User: The target is a DUF4189 domain-containing protein from Lysobacter, possibly just one domain of it, and the binder is a 79-residue minibinder.

Target: MNVKVIIGFTVALLTLAGTAYAEGGCPQGFYPQNSPSVKSCIPFPSAGGGAVQTGPQWSSRWGAIAQDPTNGVLGAVANRDSKRAAQNDSIAECRSRGGANCKVELAYTNQCVVTIQGSTAIDNAQAPSIERATQIGMEACEKRGDADCHIYYKACSLPVRVR

Starting binder: NKTIEEKFDEFFEKHPDAFGEERDKMKEAGLLDELVSKLEEKGVSEEEANEVMNAMSEDLEPEEAGVLMPLLKYVAAER

Backbone model:
């Protein structure tokens, strides 16, 4: 039912239907396709329309940082499907870089992480954005009085739409 | 019995540094007030909270979703 320039060309799969189009014989949650050449029922795209979402539309993402505390080698990963996958992959990354005794230092979900390195220690900070996580981590490093506070690692593992 | 707004306040008080800026942005945009209103209308079980989240999903940025997912889980868990 798009009546613009395409009336003569386009099968009315593109017809705009009001909420009252149900008189075309469609089940509840569907609207008729009002085209002279095509008759079918199209599900509404909203919660009142056909494909009801029974589970979350957003999927959690995970990241992790593993480190060998004896030599400081760090392995970090992001955007994994589960906590376990992130932890295991961070250890594997740490080992591939020369860590012998890699242990998970941090696992996080649905946030960004920034690792700030100073002269005496590191700070891991989490927030919804890199910018905010950096502010938190830099403030902690500077408040400790460390020299040369700087970003060593940054990544995001934010939710992704899956429907 | 705590209101939904009181539970929201509790959640954000637990994460003031990480989530405070995002809370303020979402409040200015009217997102949090809309969320409270929908939860009061629908309910706060985990399934109902997921339905509200899904209905708002096209208007959300990933950063907003990253805050709202644990927020709604917190609200549902406090039943």
């Amino acid at each position: 039912m798009n009546v613009k320039v395409i009336i003569g060309f386009t099968v009315a799969l593109l017809t705009l239907a009001g909420t009252a189009y149900a008189e075309g014989g469609c089940p509840q949650g569907f609207y008729p396709q009002n085209s002279p050449s095509v008759k079918s029922c199209i599900p509404f795209p909203s919660a009142g329309g056909g494909a009801v979402q029974t589970g979350p539309q957003w999927s959690s993402r995970w990241g992790a940082i593993a480190q060998d505390p004896t030599n400081g080698v760090l392995g970090a990963v992001a955007n994994r499907d589960s906590k376990r996958a992130a932890q295991n992959d961070s250890i594997a990354e740490c080992r591939s870089r020369g860590g012998a005794n890699c242990k998970v230092e941090l696992a996080y979900t649905n946030q960004c992480v920034v690792t700030i390195q100073g002269s005496t220690a590191i700070d891991n900070a989490q927030a919804p954005s890199i910018e905010r996580a950096t502010q938190i981590g830099m403030e902690a490093c500077e408040k400790r009085g460390d020299a040369d506070c700087h970003i060593y690692y940054k990544a995001c593992s934010l939710p992704v739409r899956v429907r | 019995n705590k209101t939904i707004e009181e539970k929201f306040d509790e959640f954000f008080e637990k994460h003031p540094d990480a989530f405070g800026e995002e809370r303020d942005k979402m409040k200015e945009a009217g997102l949090l007030d809309e969320l409270v209103s929908k939860l009061e209308e629908k309910g706060v079980s985990e399934e109902e909270a997921n339905e509200v989240m899904n209905a708002m999903s096209e208007d959300l940025e990933p950063e907003e979703a990253g805050v709202l997912m644990p927020l709604l889980k917190y609200v549902a868990a406090e039943r």

What is the site like?

Model: It includes the target's Trp58, Gln111 and Arg161 on strands, and Pro128, Leu158 and Pro159 in loops, mixing greasy and polar surfaces. All structures and outcomes here are computed, and none has been checked by experiment.

User: The starting binder is our parent. Its loop residue Leu60 rests against the target's Trp58, which Glu61 only grazes. What does Leu60Lys + Glu61Ile do?

Model: The design is expected to be a much weaker binder, with no reliable pose. Putting a charge beside the tryptophan ring may cost hydrophobic contact, but either edit could be responsible.

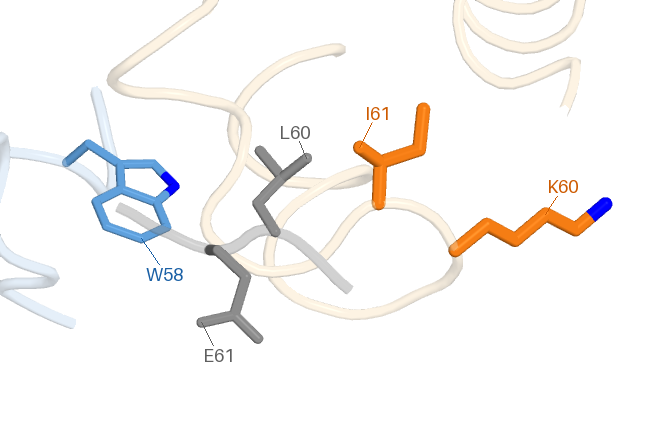
Leu60Lys + Glu61Ile on the parent's pose near Trp58, with old side chains gray, new ones orange and target residues blue. In every panel, a dashed line is a polar contact in that particular model; the description keeps to bonds found in a majority of the models.

User: What about Leu60Glu + Met69Lys? Met69, in helix 4, lies against the target's Trp58 and Pro159.

Model: That is a large predicted loss, and no dependable pose emerges. Both edits replace greasy side chains with charged ones, which are probably costly to bury here.

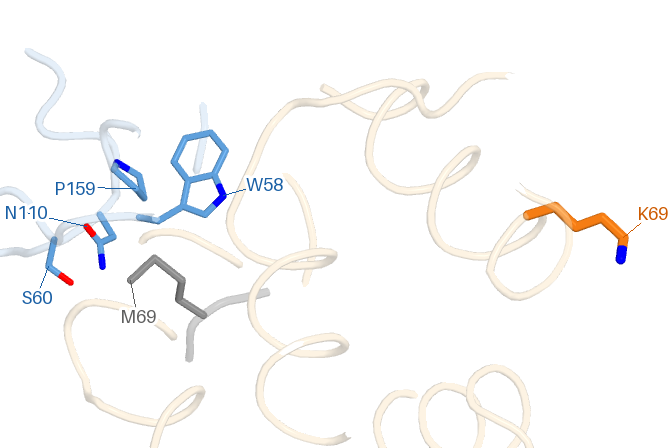
Met69Lys on the parent's pose, with the target's Trp58, Ser60, Asn110 and Pro159.

User: Pro62, in helix 4, touches the target's Leu158. How does Pro62Trp fare?

Model: It is predicted to be very harmful, leaving the binder's placement uncertain. Proline is compact and restrains the backbone, and tryptophan may disturb both the fit and the local shape.

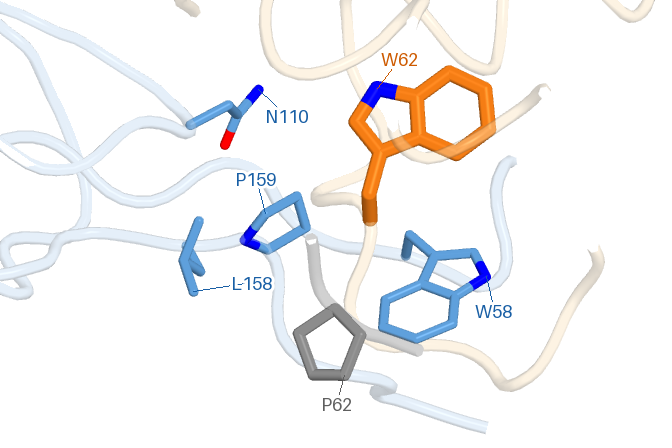
Pro62Trp on the parent's pose, with the target's Trp58, Asn110, Leu158 and Pro159.

User: And Pro62Glu + Met69Tyr, changing the residues against the target's Leu158, Trp58 and Pro159?

Model: A much weaker binder is expected, without a trustworthy pose. Losing proline's rigidity or methionine's adaptable shape could matter, and this design cannot separate them.

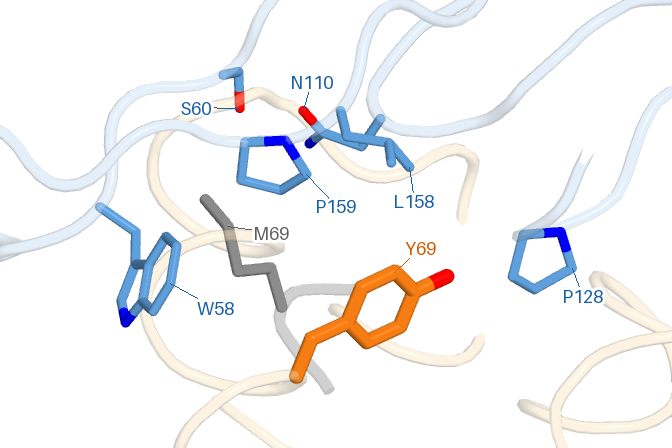
Met69Tyr on the parent's pose, with the target's Trp58, Ser60, Asn110, Pro128, Leu158 and Pro159.

User: Glu63, also in helix 4, contacts the target's Pro128 and Leu158. What happens with Glu63Gly?

Model: The predicted loss is large, and the pose becomes unreliable. Glutamate's carbon stem can pack against nonpolar groups despite its charged tip. Glycine removes that stem and may also loosen the helix.

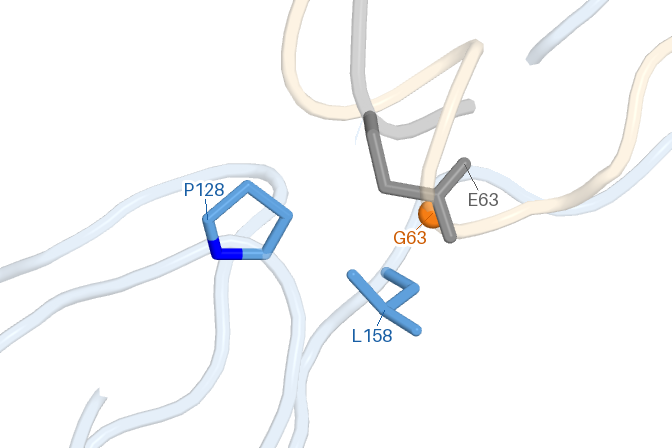
Glu63Gly beside the target's Pro128 and Leu158.

User: Pro16, in helix 1, makes no lasting contact with the target. What about Pro16Lys?

Model: This design is expected to be a stronger binder and becomes the parent. Lys16 has no lasting contact either, and the binder's Asp17 leaves the target's Ile136. The contacts don't explain the gain, though replacing proline might relax helix 1.

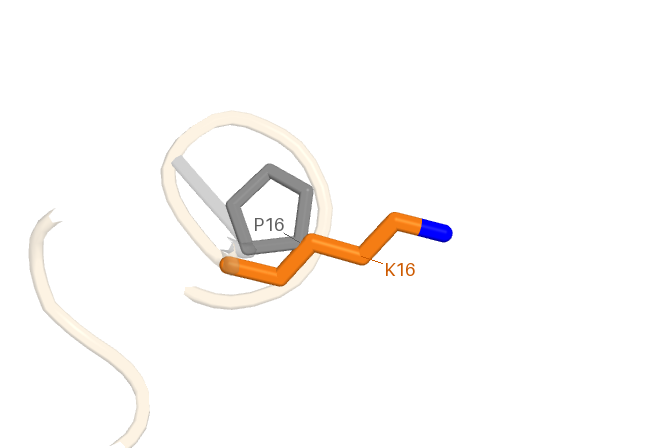
Pro16Lys with the old binder laid onto the new pose, and no target residue near enough to draw.

User: In this parent, Pro62 touches the target's Trp58 and Leu158. What does Pro62Glu do alone?

Model: It is predicted to be strongly harmful. Glu62 reaches the same residues, but the binder shifts. Its Asn54 trades the target's Gln57 for a hydrogen bond to Gln53, its Glu58 meets the target's Pro56, and its Glu63 loses Leu158. Since tryptophan also fares badly, proline's compact, rigid shape probably matters.

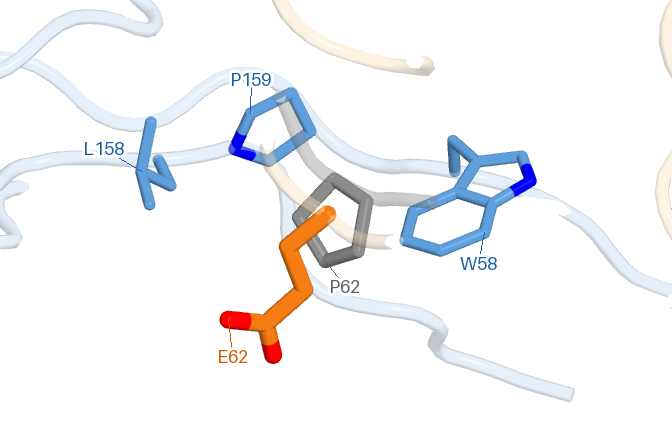
Pro62Glu with the target's Trp58, Leu158 and Pro159.

User: How about Glu41Gln, in helix 2, where the glutamate has no stable target contact?

Model: It is predicted to be harmless, with no real gain, so the parent stays. Gln41 also makes no stable contact, which may be why the charge matters little, although the binder's Met69 slips off the target's Trp58.

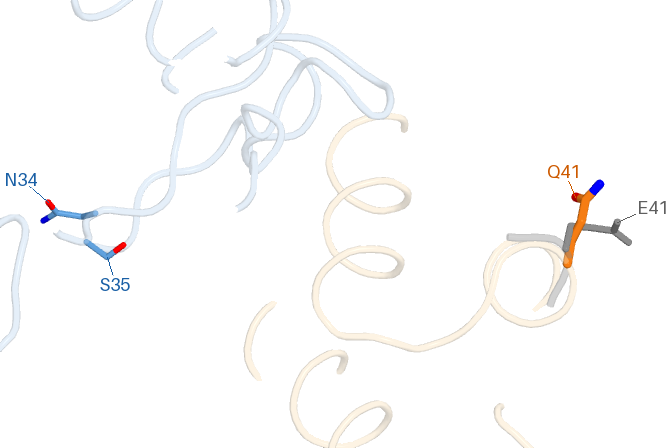
Glu41Gln with the target's Asn34 and Ser35.

User: Val67, in helix 4, sits against the target's Pro128. What comes of Val67Met?

Model: A large predicted loss. Met67 still touches Pro128, and the binder's Leu60 gains a backbone hydrogen bond to the target's Arg161. However, the binder's Phe19 loses Gln111, its Glu63 loses Pro128, and its Asn54 loses a hydrogen bond to Gln57. The longer side chain may push neighboring contacts apart.

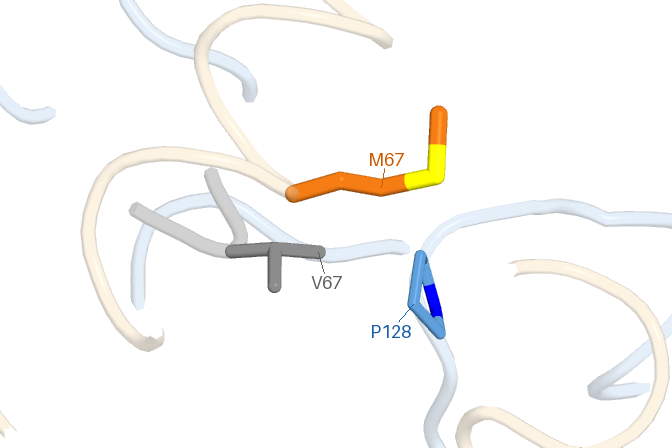
Val67Met against the target's Pro128.

User: Ala18, in helix 1, touches the target's Ala127. Asn54, in helix 3, hydrogen-bonds to the backbone of the target's Gly55 and Gln57 and leans on Pro56 and Gln57. What about Ala18Leu + Asn54Tyr?

Model: The pair is predicted to be very harmful, with no convincing pose. Both add bulk, so crowding is plausible, but neither can be singled out.

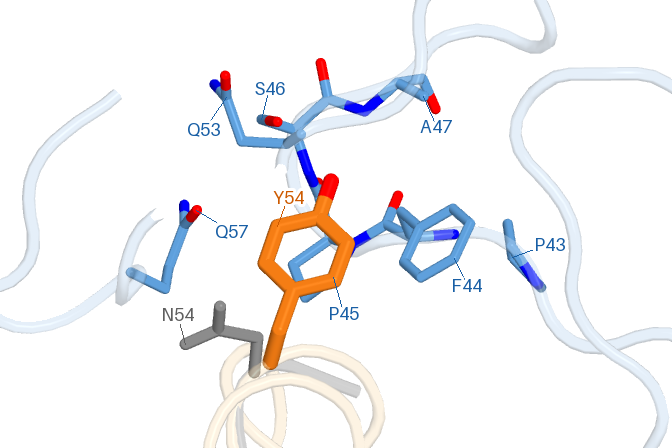
Asn54Tyr on the parent's pose, with target residues including Phe44, Gln53 and Gln57.

User: Glu22, in helix 1, also meets the target's Pro128. How does Glu22Asp do?

Model: It is expected to give a weaker binder. Asp22 keeps that contact, but the binder's Glu63 loses the target's Leu158. The charge is unchanged, so shorter reach or aspartate's poorer fit in helices may be the cause.

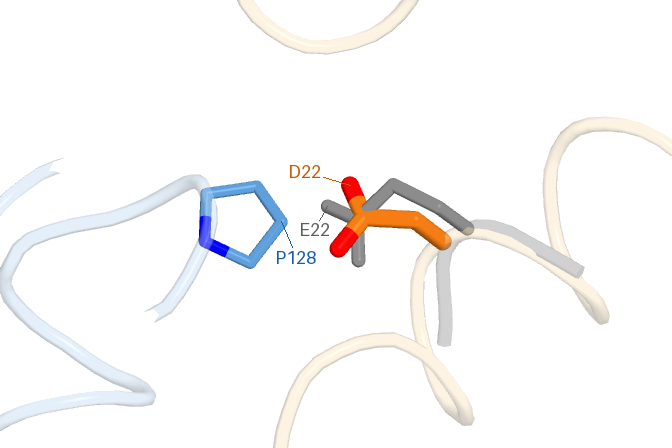
Glu22Asp beside the target's Pro128.

User: What about Leu60Gln + Glu63Val? Leu60 touches the target's Trp58, and Glu63 its Pro128 and Leu158.

Model: Together they bring a large predicted loss. Gln60 makes a backbone hydrogen bond to the target's Arg161 but leaves Trp58, while Val63 keeps only Pro128. The new bond apparently cannot make up for the lost packing.

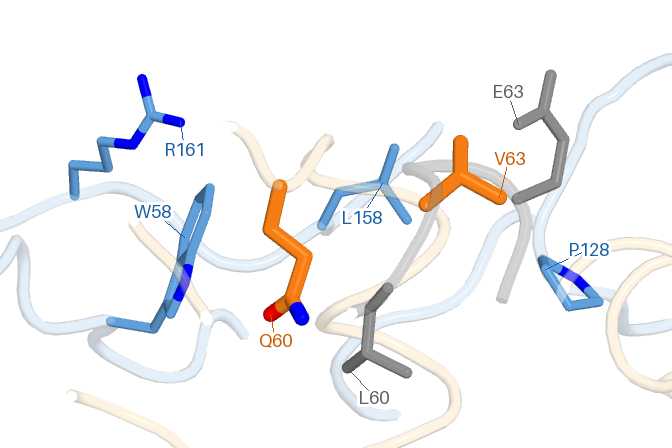
Leu60Gln + Glu63Val with the target's Trp58, Pro128, Leu158 and Arg161.

User: Neither Lys42 in helix 2 nor Pro70 in helix 4 holds a target contact. What does Lys42Arg + Pro70Leu do?

Model: It is a predicted gain, and both edits pass into the new parent. Arg42 still holds no contact, while Leu70 packs against the target's Gln111. That contact and a more regular helix could explain it, though neither edit is tested alone.

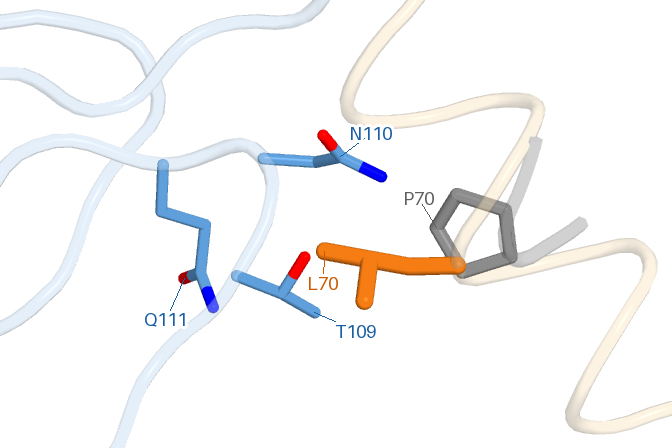
Pro70Leu with the target's Thr109, Asn110 and Gln111.

User: Now Asn54 rests on the target's Gln57, and Ala65, in helix 4, on its Trp58. What about Asn54Phe + Ala65Trp?

Model: This design is expected to be a far weaker binder. Phe54 touches the target's Pro56 and Gln57, and Trp65 touches Trp58, but the pose moves, perhaps to make room for one or both rings.

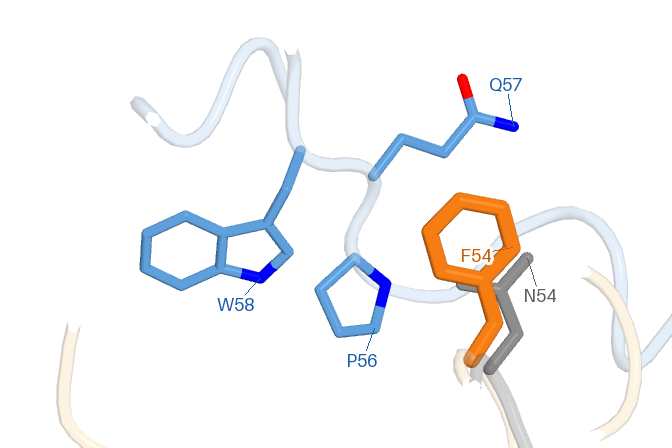
Asn54Phe with the target's Pro56, Gln57 and Trp58, the old binder laid onto the new pose.

User: Gly66, in helix 4, just brushes the target's Asn110 and Pro159. And Gly66Met?

Model: The edit is predicted to be very harmful, and no credible pose remains. Glycine may let the helix approach closely, leaving no room for a long side chain.

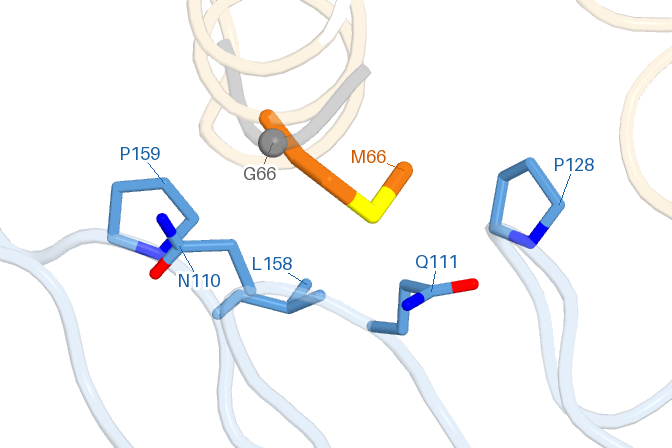
Gly66Met on the parent's pose, with the target's Asn110, Gln111, Pro128, Leu158 and Pro159.

User: Phe19, in helix 1, spans the target's Gln111 and Pro128. What happens with Phe19Asn?

Model: The predicted loss is large. Asn19 retains only Pro128, and the binder repositions. A small polar group probably cannot replace the ring's broad packing surface.

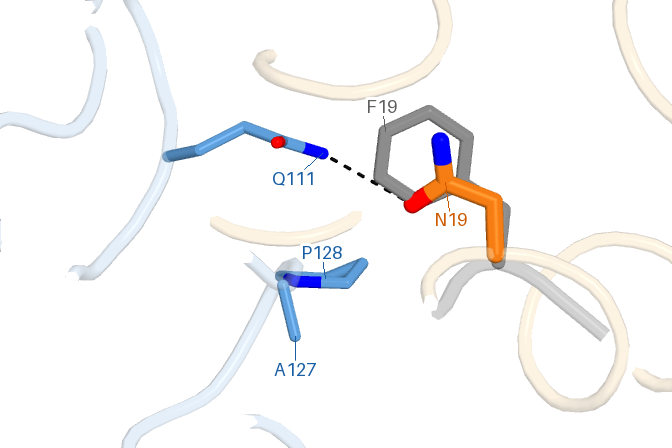
Phe19Asn with the target's Gln111, Ala127 and Pro128.

User: What does Asn54Phe do by itself, where the asparagine touches the target's Gln57?

Model: It is predicted to be harmless but no better, so it isn't kept. Phe54 still touches Gln57. The position seems to tolerate a ring, which points to Ala65Trp, alone or in combination, as the trouble in that earlier pair.

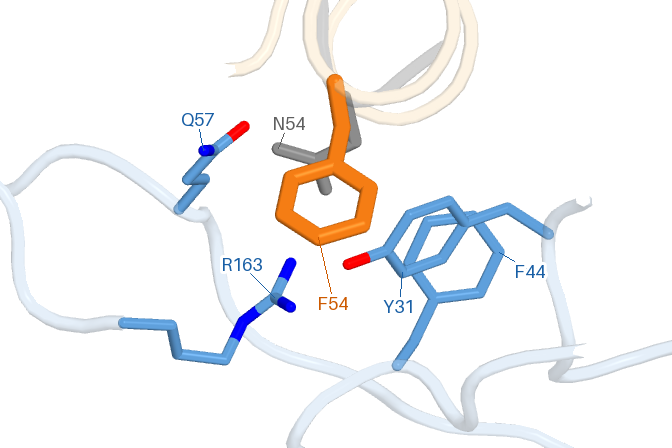
Asn54Phe with the target's Tyr31, Phe44, Gln57 and Arg163, the old binder laid onto the new pose.

User: And Ala65Val, at the alanine against the target's Trp58?

Model: It is predicted to be helpful and is kept. Val65 touches both Trp58 and Pro159, and the binder's Glu58 gains a salt bridge to the target's Arg161, while its Met53 and Asn54 leave Trp58 and Gln57, respectively. Valine seems to fill a space too small for tryptophan.

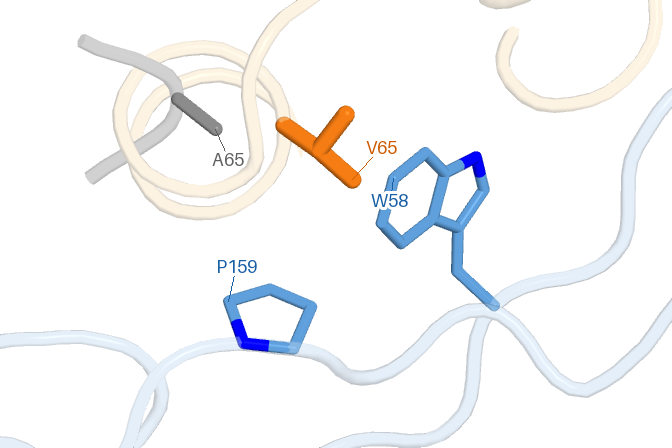
Ala65Val with the target's Trp58 and Pro159.

User: Which design is best overall?

Model: The one carrying Pro16Lys + Lys42Arg + Ala65Val + Pro70Leu. It is expected to be a much stronger binder than the start, with a confidently modelled interface.

Final binder: NKTIEEKFDEFFEKHKDAFGEERDKMKEAGLLDELVSKLEERGVSEEEANEVMNAMSEDLEPEEVGVLMLLLKYVAAER

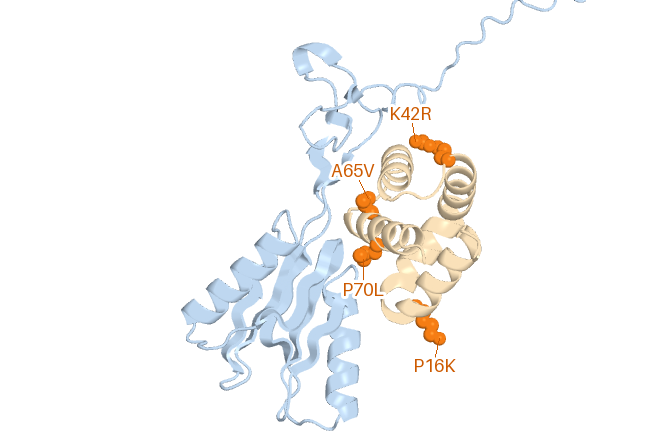
The final complex, target pale blue and binder pale orange, with side chains that differ from the start as orange spheres.

User: So what does this target want from a binder?

Model: The predictions favor closely fitted packing, largely from helix 4. The target's Trp58, Leu158 and Pro159 suit a rigid Pro62, a modest hydrophobe such as Val65, and a flexible Met69, though Met69 is only edited in pairs. The target's Pro128 suits aromatic Phe19, compact Val67 and the long stems of Glu22 and Glu63. The binder's Phe19 and Leu70 cover the target's Gln111. Polar support comes from the binder's Ser57, hydrogen-bonded to Trp58, and its Glu58, paired with Arg161.

The predictions argue against long side chains at binder positions 66 and 67, shorter ones at 19, 22 and 63, and replacing Pro62. Less certainly, because the edits come in pairs, they disfavor polar replacements for Leu60 and a large ring at 65.